Client: The target is a tick transposon protein from Haemaphysalis longicornis.

Target sequence: MSRRLFPPPHPKLNRAKAVSLRLLQTGTYPCLAVLHEVYPEVYRDDACPSCRQTSTLAHMLWECGSACPKFSKEEWDSLLRSPALDKQILAVRRARDRTGGLDLPVPTWVSRVRDELASSPDPQ

Starting nanobody: QLQLVESGGGLVQAGGSMRLSCAASGTIDNYQVGWHRQAPGKQRELVAKIFLDIIRYDDSVKGRFTISRDNTKNTVYLQMNSLKVEDTAVYYCAAIDPGYPFRVYWGQGTQVTVSS

Predicted starting complex, target first:
């Protein structure tokens, strides 16, 4: 079974969104399920705010039946594989809105990376 | 505010064909756009939707209906073939902006009546 390559971050995408896009493409984007597992003292609950199922990345992006709008996995994959600037911005914004993204308070290197990346806004 | 205007409805005999159009007042490239229908006394139901290159149909219309989009005209179409009496309904176009905050825009609907 062959895999399609993900497009590189668009040159006009700011650094914070470019990092976020790469985390989404690699499946390592922050979500409560992982944060609860790694930092249980900080994240005591990993339930989706909308439906109370476990907030895995897949759940938040295309499995949650209570999400509005609901995306299918195919729709999400099509959005995530687009090289267009506006589509990459939409993907990153949806992920941030659904999961909290890199804005989630964590100790250590994740917080420092978030702070550094937030200093480079989109050129728009 | 995005405005949607449906057209193309009317009366058609069973087995016939009809094409509905949904013209948007602005660009809809990033929207989930769909056709819904509501028969008298029934709930509104999704018939077909399109997002980017991903299309989905309700099982009751697969093989008979085709959704398509022309982004240069900001228009979404529903080609309806092999029409049945049970396809009789008011057909509505909806566009869902998946950005934050979510917004759903509806047209006022167009009547489709299929006579036997």
């Amino acid at each position: 079974m062959s895999r399609r390559l993900f497009p590189p971050p668009h040159p006009k995408l700011n650094r914070a969104k470019a990092v976020s896009l790469r985390l989404l493409q690699t499946g390592t984007y922050p979500c409560l399920a992982v944060l609860h597992e790694v930092y249980p003292e900080v994240y005591r609950d990993d339930a989706c705010p909308s439906c109370r199922q476990t907030s895995t990345l897949a759940h938040m992006l295309w499995e949650c039946g209570s999400a509005c709008p609901k995306f299918s996995k195919e729709e999400w994959d099509s959005l995530l594989r687009s090289p267009a600037l506006d589509k990459q911005i939409l993907a990153v914004r949806r992920a941030r809105d659904r999961t909290g993204g890199l804005d989630l308070p964590v100790p250590t290197w994740v917080s420092r990376v978030r702070d550094e990346l937030a200093s480079s806004p989109d050129p728009q | 505010q995005l405005q949607l205007v449906e057209s193309g409805g009317g009366l058609v005999q069973a087995g016939g064909s009809m094409r509905l159009s949904c013209a948007a007042s602005g660009t809809i490239d990033n929207y989930q756009v769909g056709w819904h229908r509501q028969a008298p006394g029934k709930q509104r139901e999704l018939v077909a939707k399109i997002f980017l290159d991903i299309i989905r149909y309700d099982d009751s219309v697969k093989g008979r209906f085709t959704i398509s989009r022309d982004n240069t005209k900001n228009t979404v179409y529903l080609q309806m073939n092999s029409l049945k009496v049970e396809d009789t309904a008011v057909y509505y176009c909806a566009a869902i902006d998946p950005g934050y905050p979510f917004r759903v825009y509806w047209g006022q609907g167009t009547q489709v009546t299929v006579s036997s």

Consultant: All structures and effects on binding here are computed estimates, untested by experiment.

Client: Numbering sequentially along each chain, does I to V at nanobody position 54 make a stronger binder or a weaker one?

Consultant: A stronger one, by prediction, so it becomes the baseline. In CDR2, isoleucine rests against the target's helical E74, E75 and S78, while valine touches only the two glutamates. The smaller branched side chain may fit more comfortably, though the contacts alone don't explain the gain.

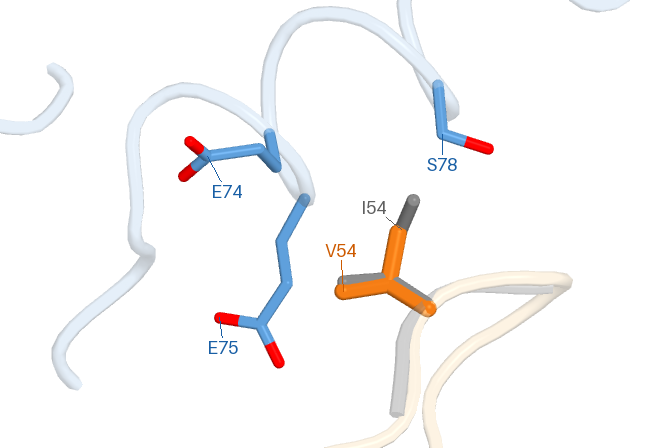
I to V at position 54 beside target E74, E75 and S78, with the old side chain gray, the new one orange and target residues blue. Dashes in these pictures mark polar contacts in a single prediction; the discussion ignores those that don't recur across predictions.

Client: Would F to L at position 102 disrupt binding?

Consultant: No, predicted binding looks about the same, and the baseline keeps phenylalanine. That CDR3 ring lies against target loop residues C68 and P69, whereas leucine only grazes C68. Binder Y100 also shifts from target D97 to R93, which might offset the loss.

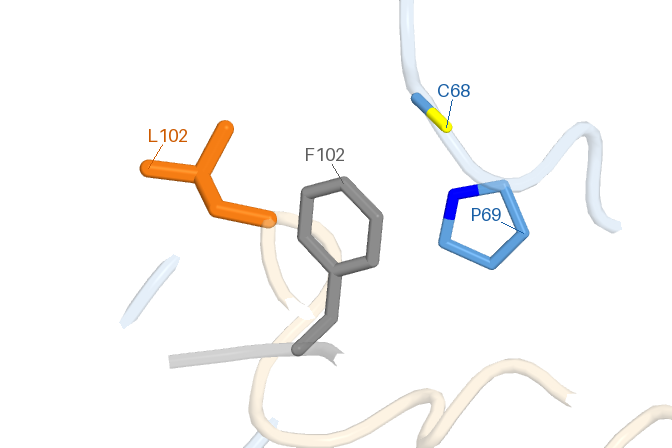
F to L at position 102, beside target C68 and P69.

Client: Give me a call on Q to S at position 32 with F to R at position 51: keep, cut, or indifferent?

Consultant: Cut; predicted binding worsens sharply, with no reliable placement on the target. In the baseline, binder Q32 in CDR1 hydrogen-bonds to target E75 and the K70 backbone, while binder F51 in CDR2 covers target F71, E75 and L79. Serine may be too short and arginine too polar, but their effects can't be separated.

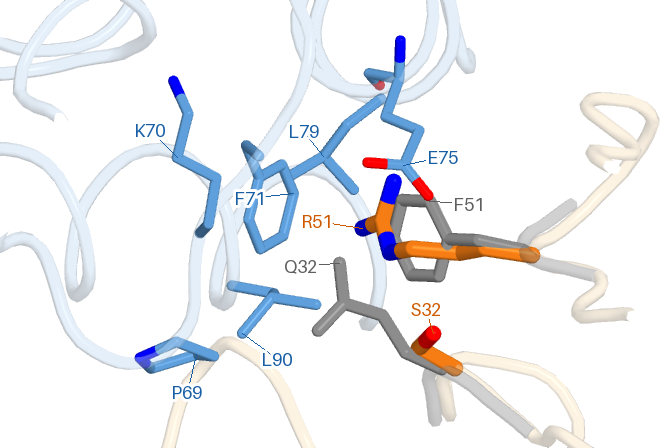
Q to S at position 32 and F to R at position 51, overlaid on the baseline pose near target K70, F71, E75 and L79.

Client: Is the mutant with D to R at position 29 stronger or weaker than the baseline?

Consultant: Much weaker, the predictions say. This CDR1 aspartate forms a salt bridge with target K87 while sitting near the like-charged D86. Arginine reverses that, pairing with D86 and approaching K87. The trade looks even, so I infer that complementing K87 matters more.

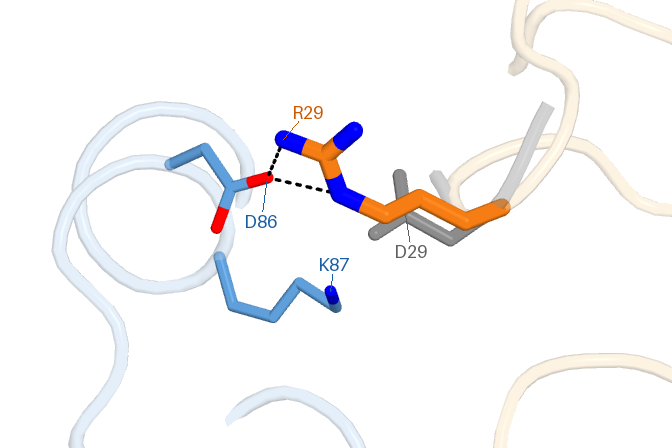
D to R at position 29, beside target D86 and K87.

Client: Would Q to Y at position 32 with G to R at position 99 disrupt binding?

Consultant: Yes, modeled binding is badly disrupted, and no convincing complex emerges. Tyrosine may be too bulky to reproduce glutamine's hydrogen bonds, and arginine adds a long, charged chain in CDR3 where glycine only brushes target L90. Either could be responsible.

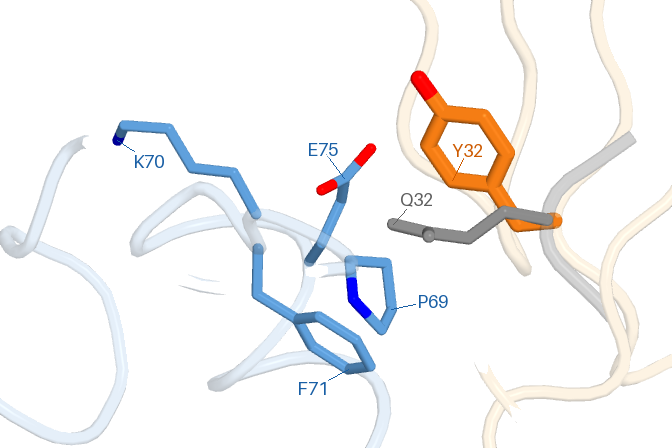
Q to Y at position 32, beside target P69, K70, F71 and E75.

Client: Keep or cut Q to L at position 32 with G to E at position 99?

Consultant: Cut; predicted binding worsens. Leucine touches target P69 and F71 but gives up the hydrogen bonds to K70 and E75. Glutamate meets target L90 and forms a salt bridge with R93. Elsewhere, binder P101 gains contact with target C68 and P69, while binder Y100 leaves target D97 and binder F102 leaves target P69. The new contacts apparently don't repay the losses.

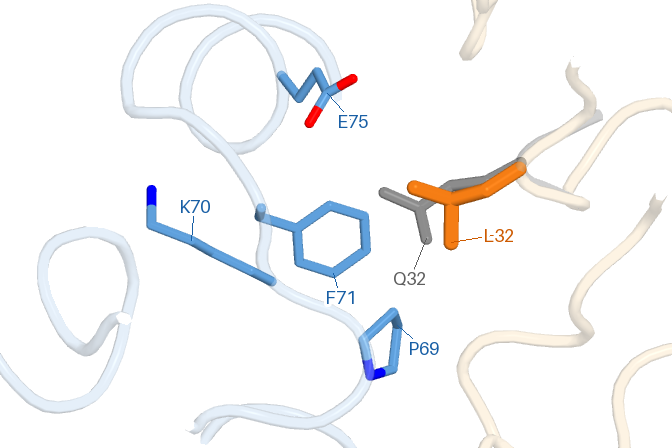
Q to L at position 32, beside target P69, K70, F71 and E75.

Client: Which describes K to Y at position 49 with L to Q at position 52: stronger or weaker?

Consultant: Far weaker in prediction, with no dependable binding geometry. These CDR2 mutations remove the lysine's salt bridge to target E75 and put a polar amide where leucine nestles against target S78, L79 and K87. Both losses could contribute.

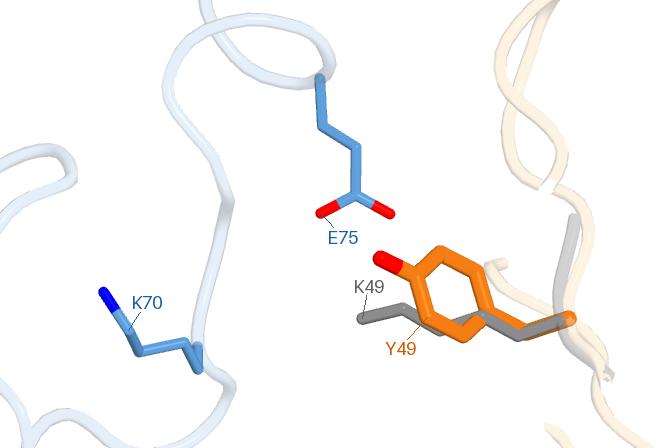
K to Y at position 49, overlaid on the baseline pose near target K70 and E75.

Client: Would D to I at position 53 disrupt binding?

Consultant: Yes, severe disruption is predicted, leaving the nanobody's placement uncertain. This CDR2 aspartate hydrogen-bonds to target S78. Isoleucine's hydrocarbon side chain cannot, which suggests that the polar contact matters.

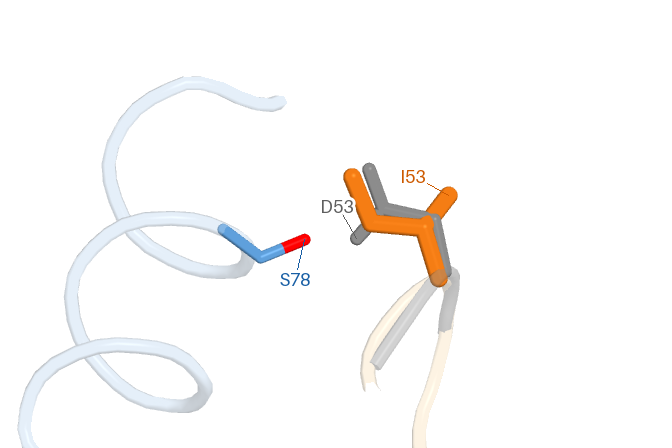
D to I at position 53, overlaid on the baseline pose near target S78.

Client: What's your call on P to Y at position 98?

Consultant: Cut; computed binding falls steeply, with no trustworthy pose. Proline sits against target F71 and L90 and restricts the CDR3 backbone. Tyrosine may crowd that hydrophobic patch or let the loop change shape.

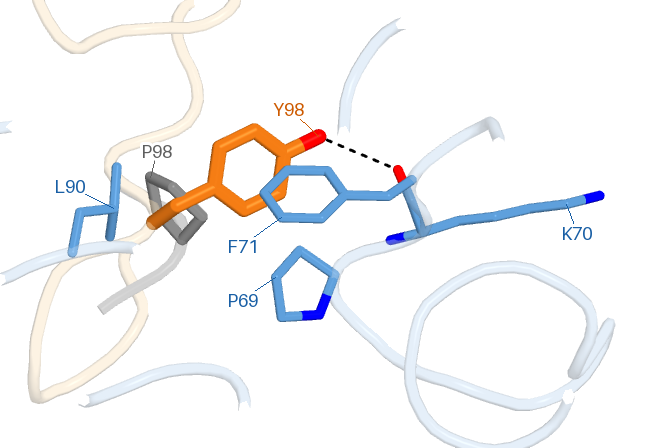
P to Y at position 98, beside target P69, K70, F71 and L90.

Client: Does Y to I at position 100 give a stronger binder or a weaker one?

Consultant: A stronger one, as modeled, and it joins V54 in the baseline. Tyrosine lies against target D97, with its backbone hydrogen-bonded to target R93. Isoleucine lacks that bond but presses against both residues, so a compact, branched side chain may suit this helix face better.

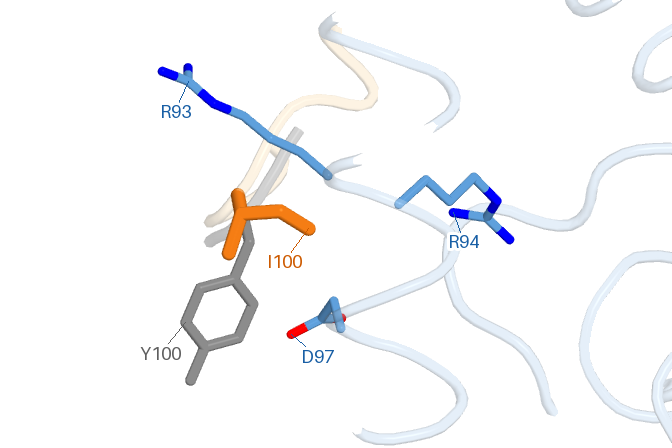
Y to I at position 100, beside target R93, R94 and D97.

Client: On this baseline, would F to L at position 102 disrupt binding?

Consultant: Yes, predicted binding is now worse. Leucine keeps contact with target C68 but loses P69. Since the same mutation is neutral alongside binder Y100, the ring's value seems to depend on the rest of CDR3.

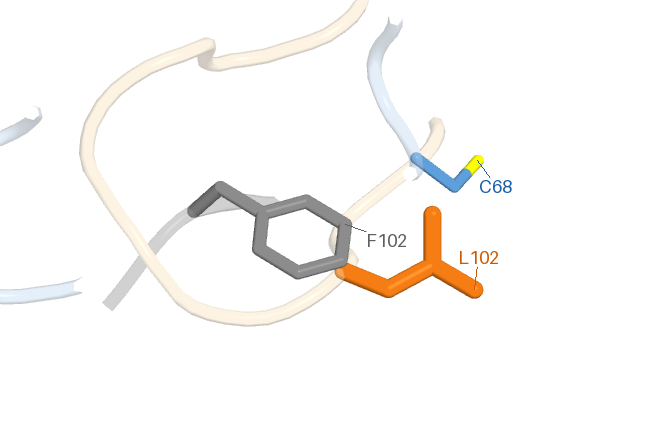
F to L at position 102 near target C68, with the baseline overlaid on the mutant's pose.

Client: Keep or cut F to N at position 51 with I to K at position 100?

Consultant: Cut; expected binding is far worse, and the complex is poorly defined. Asparagine probably can't replace the ring's broad contact with target F71, E75 and L79. Lysine brings a positive charge near target R93 as well as D97. Neither mutation can be singled out.

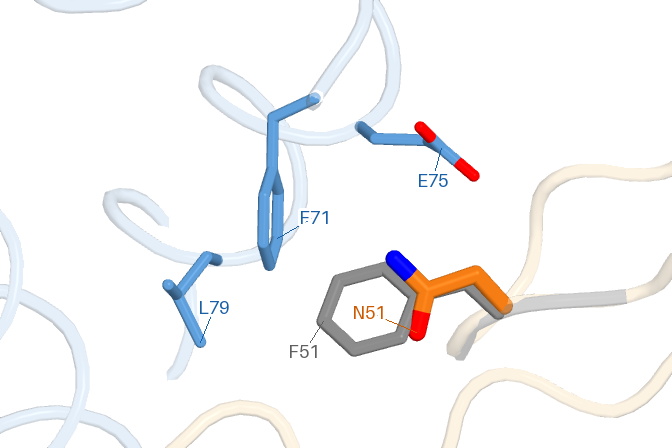
F to N at position 51, overlaid on the baseline pose near target F71, E75 and L79.

Client: Is D to G at position 29 stronger or weaker?

Consultant: Much weaker, by prediction. Glycine loses the salt bridge and scarcely reaches target K87. Binder Q32 also loses its hydrogen bond to target E75, and binder I100 its contact with target R93. Together with the arginine result, this argues for a negative charge here.

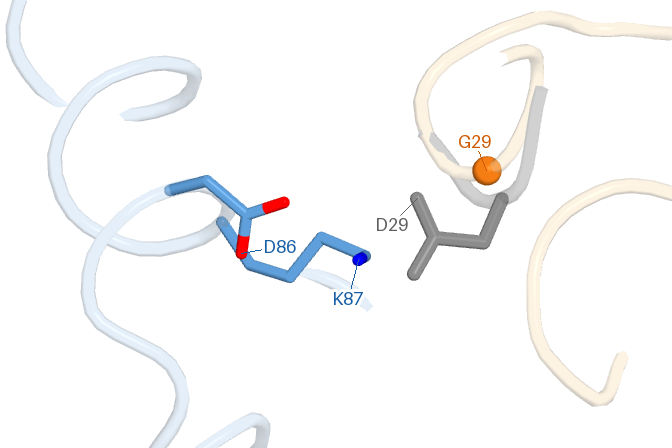
D to G at position 29, beside target D86 and K87.

Client: Would N to D at position 30 with Q to L at position 32 disrupt binding?

Consultant: Yes, modeled binding suffers heavily, with no credible pose. The CDR1 asparagine hydrogen-bonds to target D86 and K87, and aspartate could repel D86. Leucine again can't supply glutamine's hydrogen bonds. How the damage divides is unclear.

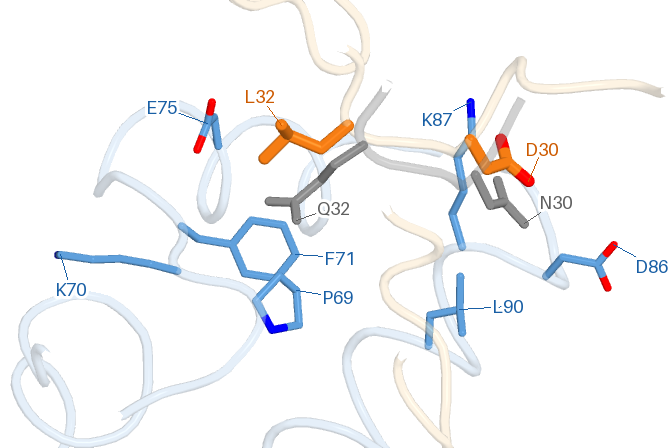
N to D at position 30 and Q to L at position 32, near target K70, E75, D86 and K87.

Client: Give me a call on D to E at position 29 with K to R at position 49.

Consultant: Keep; predicted binding improves, and both enter the baseline. Glutamate retains the salt bridge to target K87 without the close approach to D86. Arginine retains the bridge to target E75 and adds a hydrogen bond to the K70 backbone. Each offers the same charge with longer reach, and either or both may account for the gain.

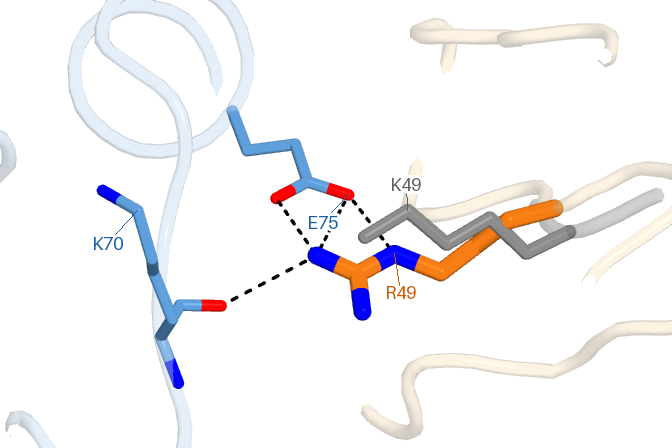
K to R at position 49, beside target K70 and E75.

Client: Does F to Q at position 51 make a stronger binder or a weaker one?

Consultant: A far weaker one is predicted, with no settled placement. This mutation isolates position 51, and suggests that a flexible amide can't stand in for the hydrophobic ring against target F71, E75 and L79.

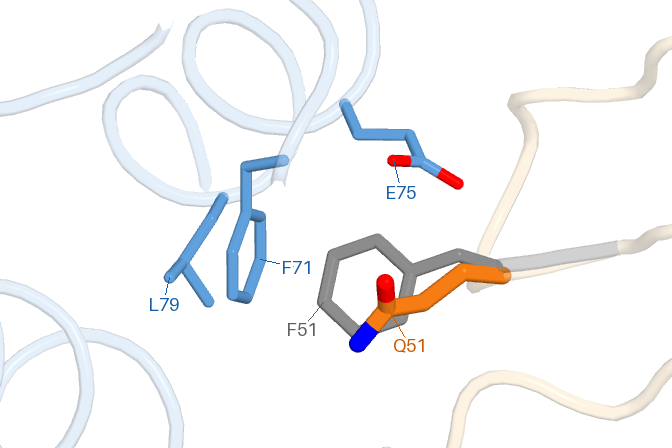
F to Q at position 51, overlaid on the baseline pose near target F71, E75 and L79.

Client: Would Q to S at position 32 with F to R at position 51 disrupt the current baseline's binding?

Consultant: Yes, predicted binding again drops sharply, without a reliable pose. The accumulated mutations apparently can't compensate for removing both the glutamine's hydrogen bonds and the phenylalanine's packing.

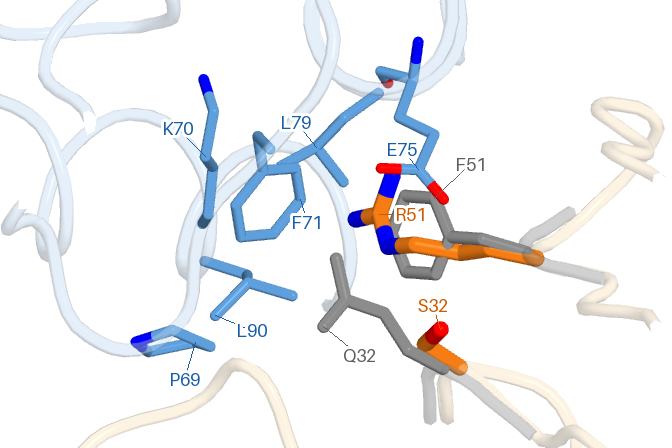
Q to S at position 32 and F to R at position 51, overlaid on the baseline pose near target K70, F71, E75 and L79.

Client: Keep, cut, or indifferent on D to T at position 53?

Consultant: Cut; computed binding worsens greatly. Threonine only skims target S78, where aspartate makes a hydrogen bond, and binder R49 loses its bond to the target's K70 backbone. With isoleucine also faring badly, this site seems to need aspartate's geometry or charge, beyond simple polarity.

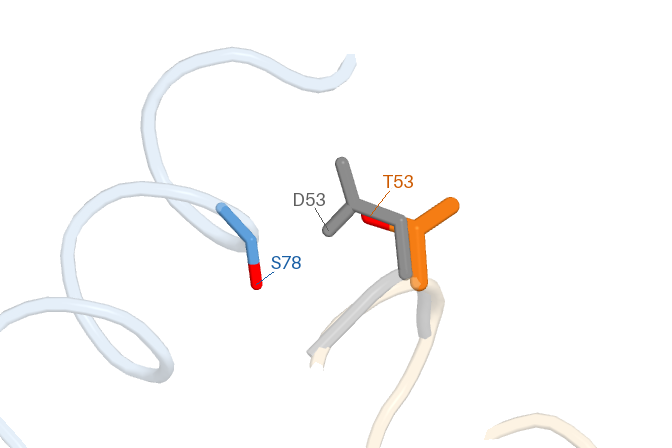
D to T at position 53, beside target S78.

Client: Is R to M at position 49 stronger or weaker?

Consultant: Far weaker in prediction, with the binding geometry uncertain. Methionine is long but uncharged, and can replace neither the salt bridge to target E75 nor the hydrogen bond to K70. Lysine and arginine both serve here, which points to positive charge.

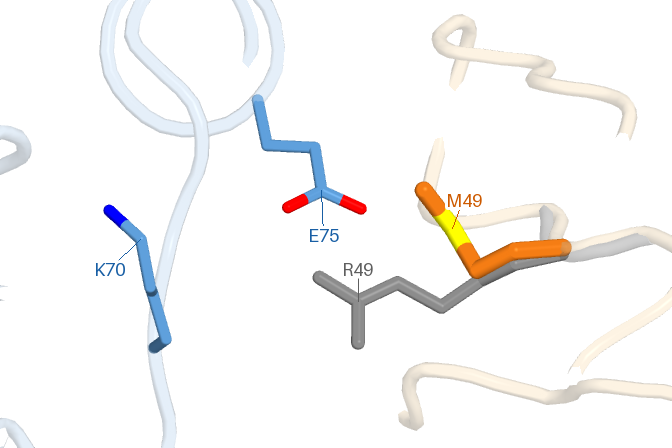
R to M at position 49, overlaid on the baseline pose near target K70 and E75.

Client: Which design ranks best overall?

Consultant: The one combining D to E at position 29, K to R at position 49, I to V at position 54 and Y to I at position 100. It is predicted to bind far better than the start, with a confidently modeled interface.

Its sequence: QLQLVESGGGLVQAGGSMRLSCAASGTIENYQVGWHRQAPGKQRELVARIFLDVIRYDDSVKGRFTISRDNTKNTVYLQMNSLKVEDTAVYYCAAIDPGIPFRVYWGQGTQVTVSS

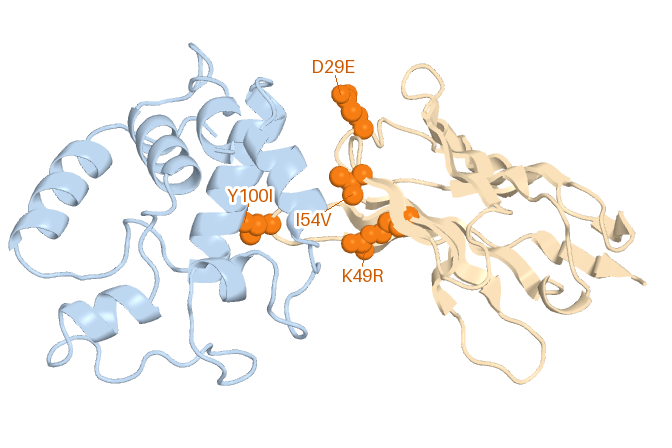
The final complex, with the target pale blue, the nanobody pale orange and side chains that differ from the start as orange spheres.

Client: What does this target want from a binder?

Consultant: The predictions favor a hydrophobic center, with binder F51, L52 and P98 covering target F71, L79 and L90, and binder I96 and F102 against the loop around target P69. Compact, branched side chains suit binder positions 54 and 100. They also favor matched polar partners on the binder: an acid at 29 for target K87, a positive charge at 49 for target E75, and aspartate at 53 for target S78. The hydrogen-bonding amides at 30 and 32 look worth keeping, though that evidence comes only from paired mutations.

They disfavor reversing or removing the charge at 29, neutralizing 49, making 51 polar, putting isoleucine or threonine at 53, and replacing the proline at 98 with a bulky aromatic ring.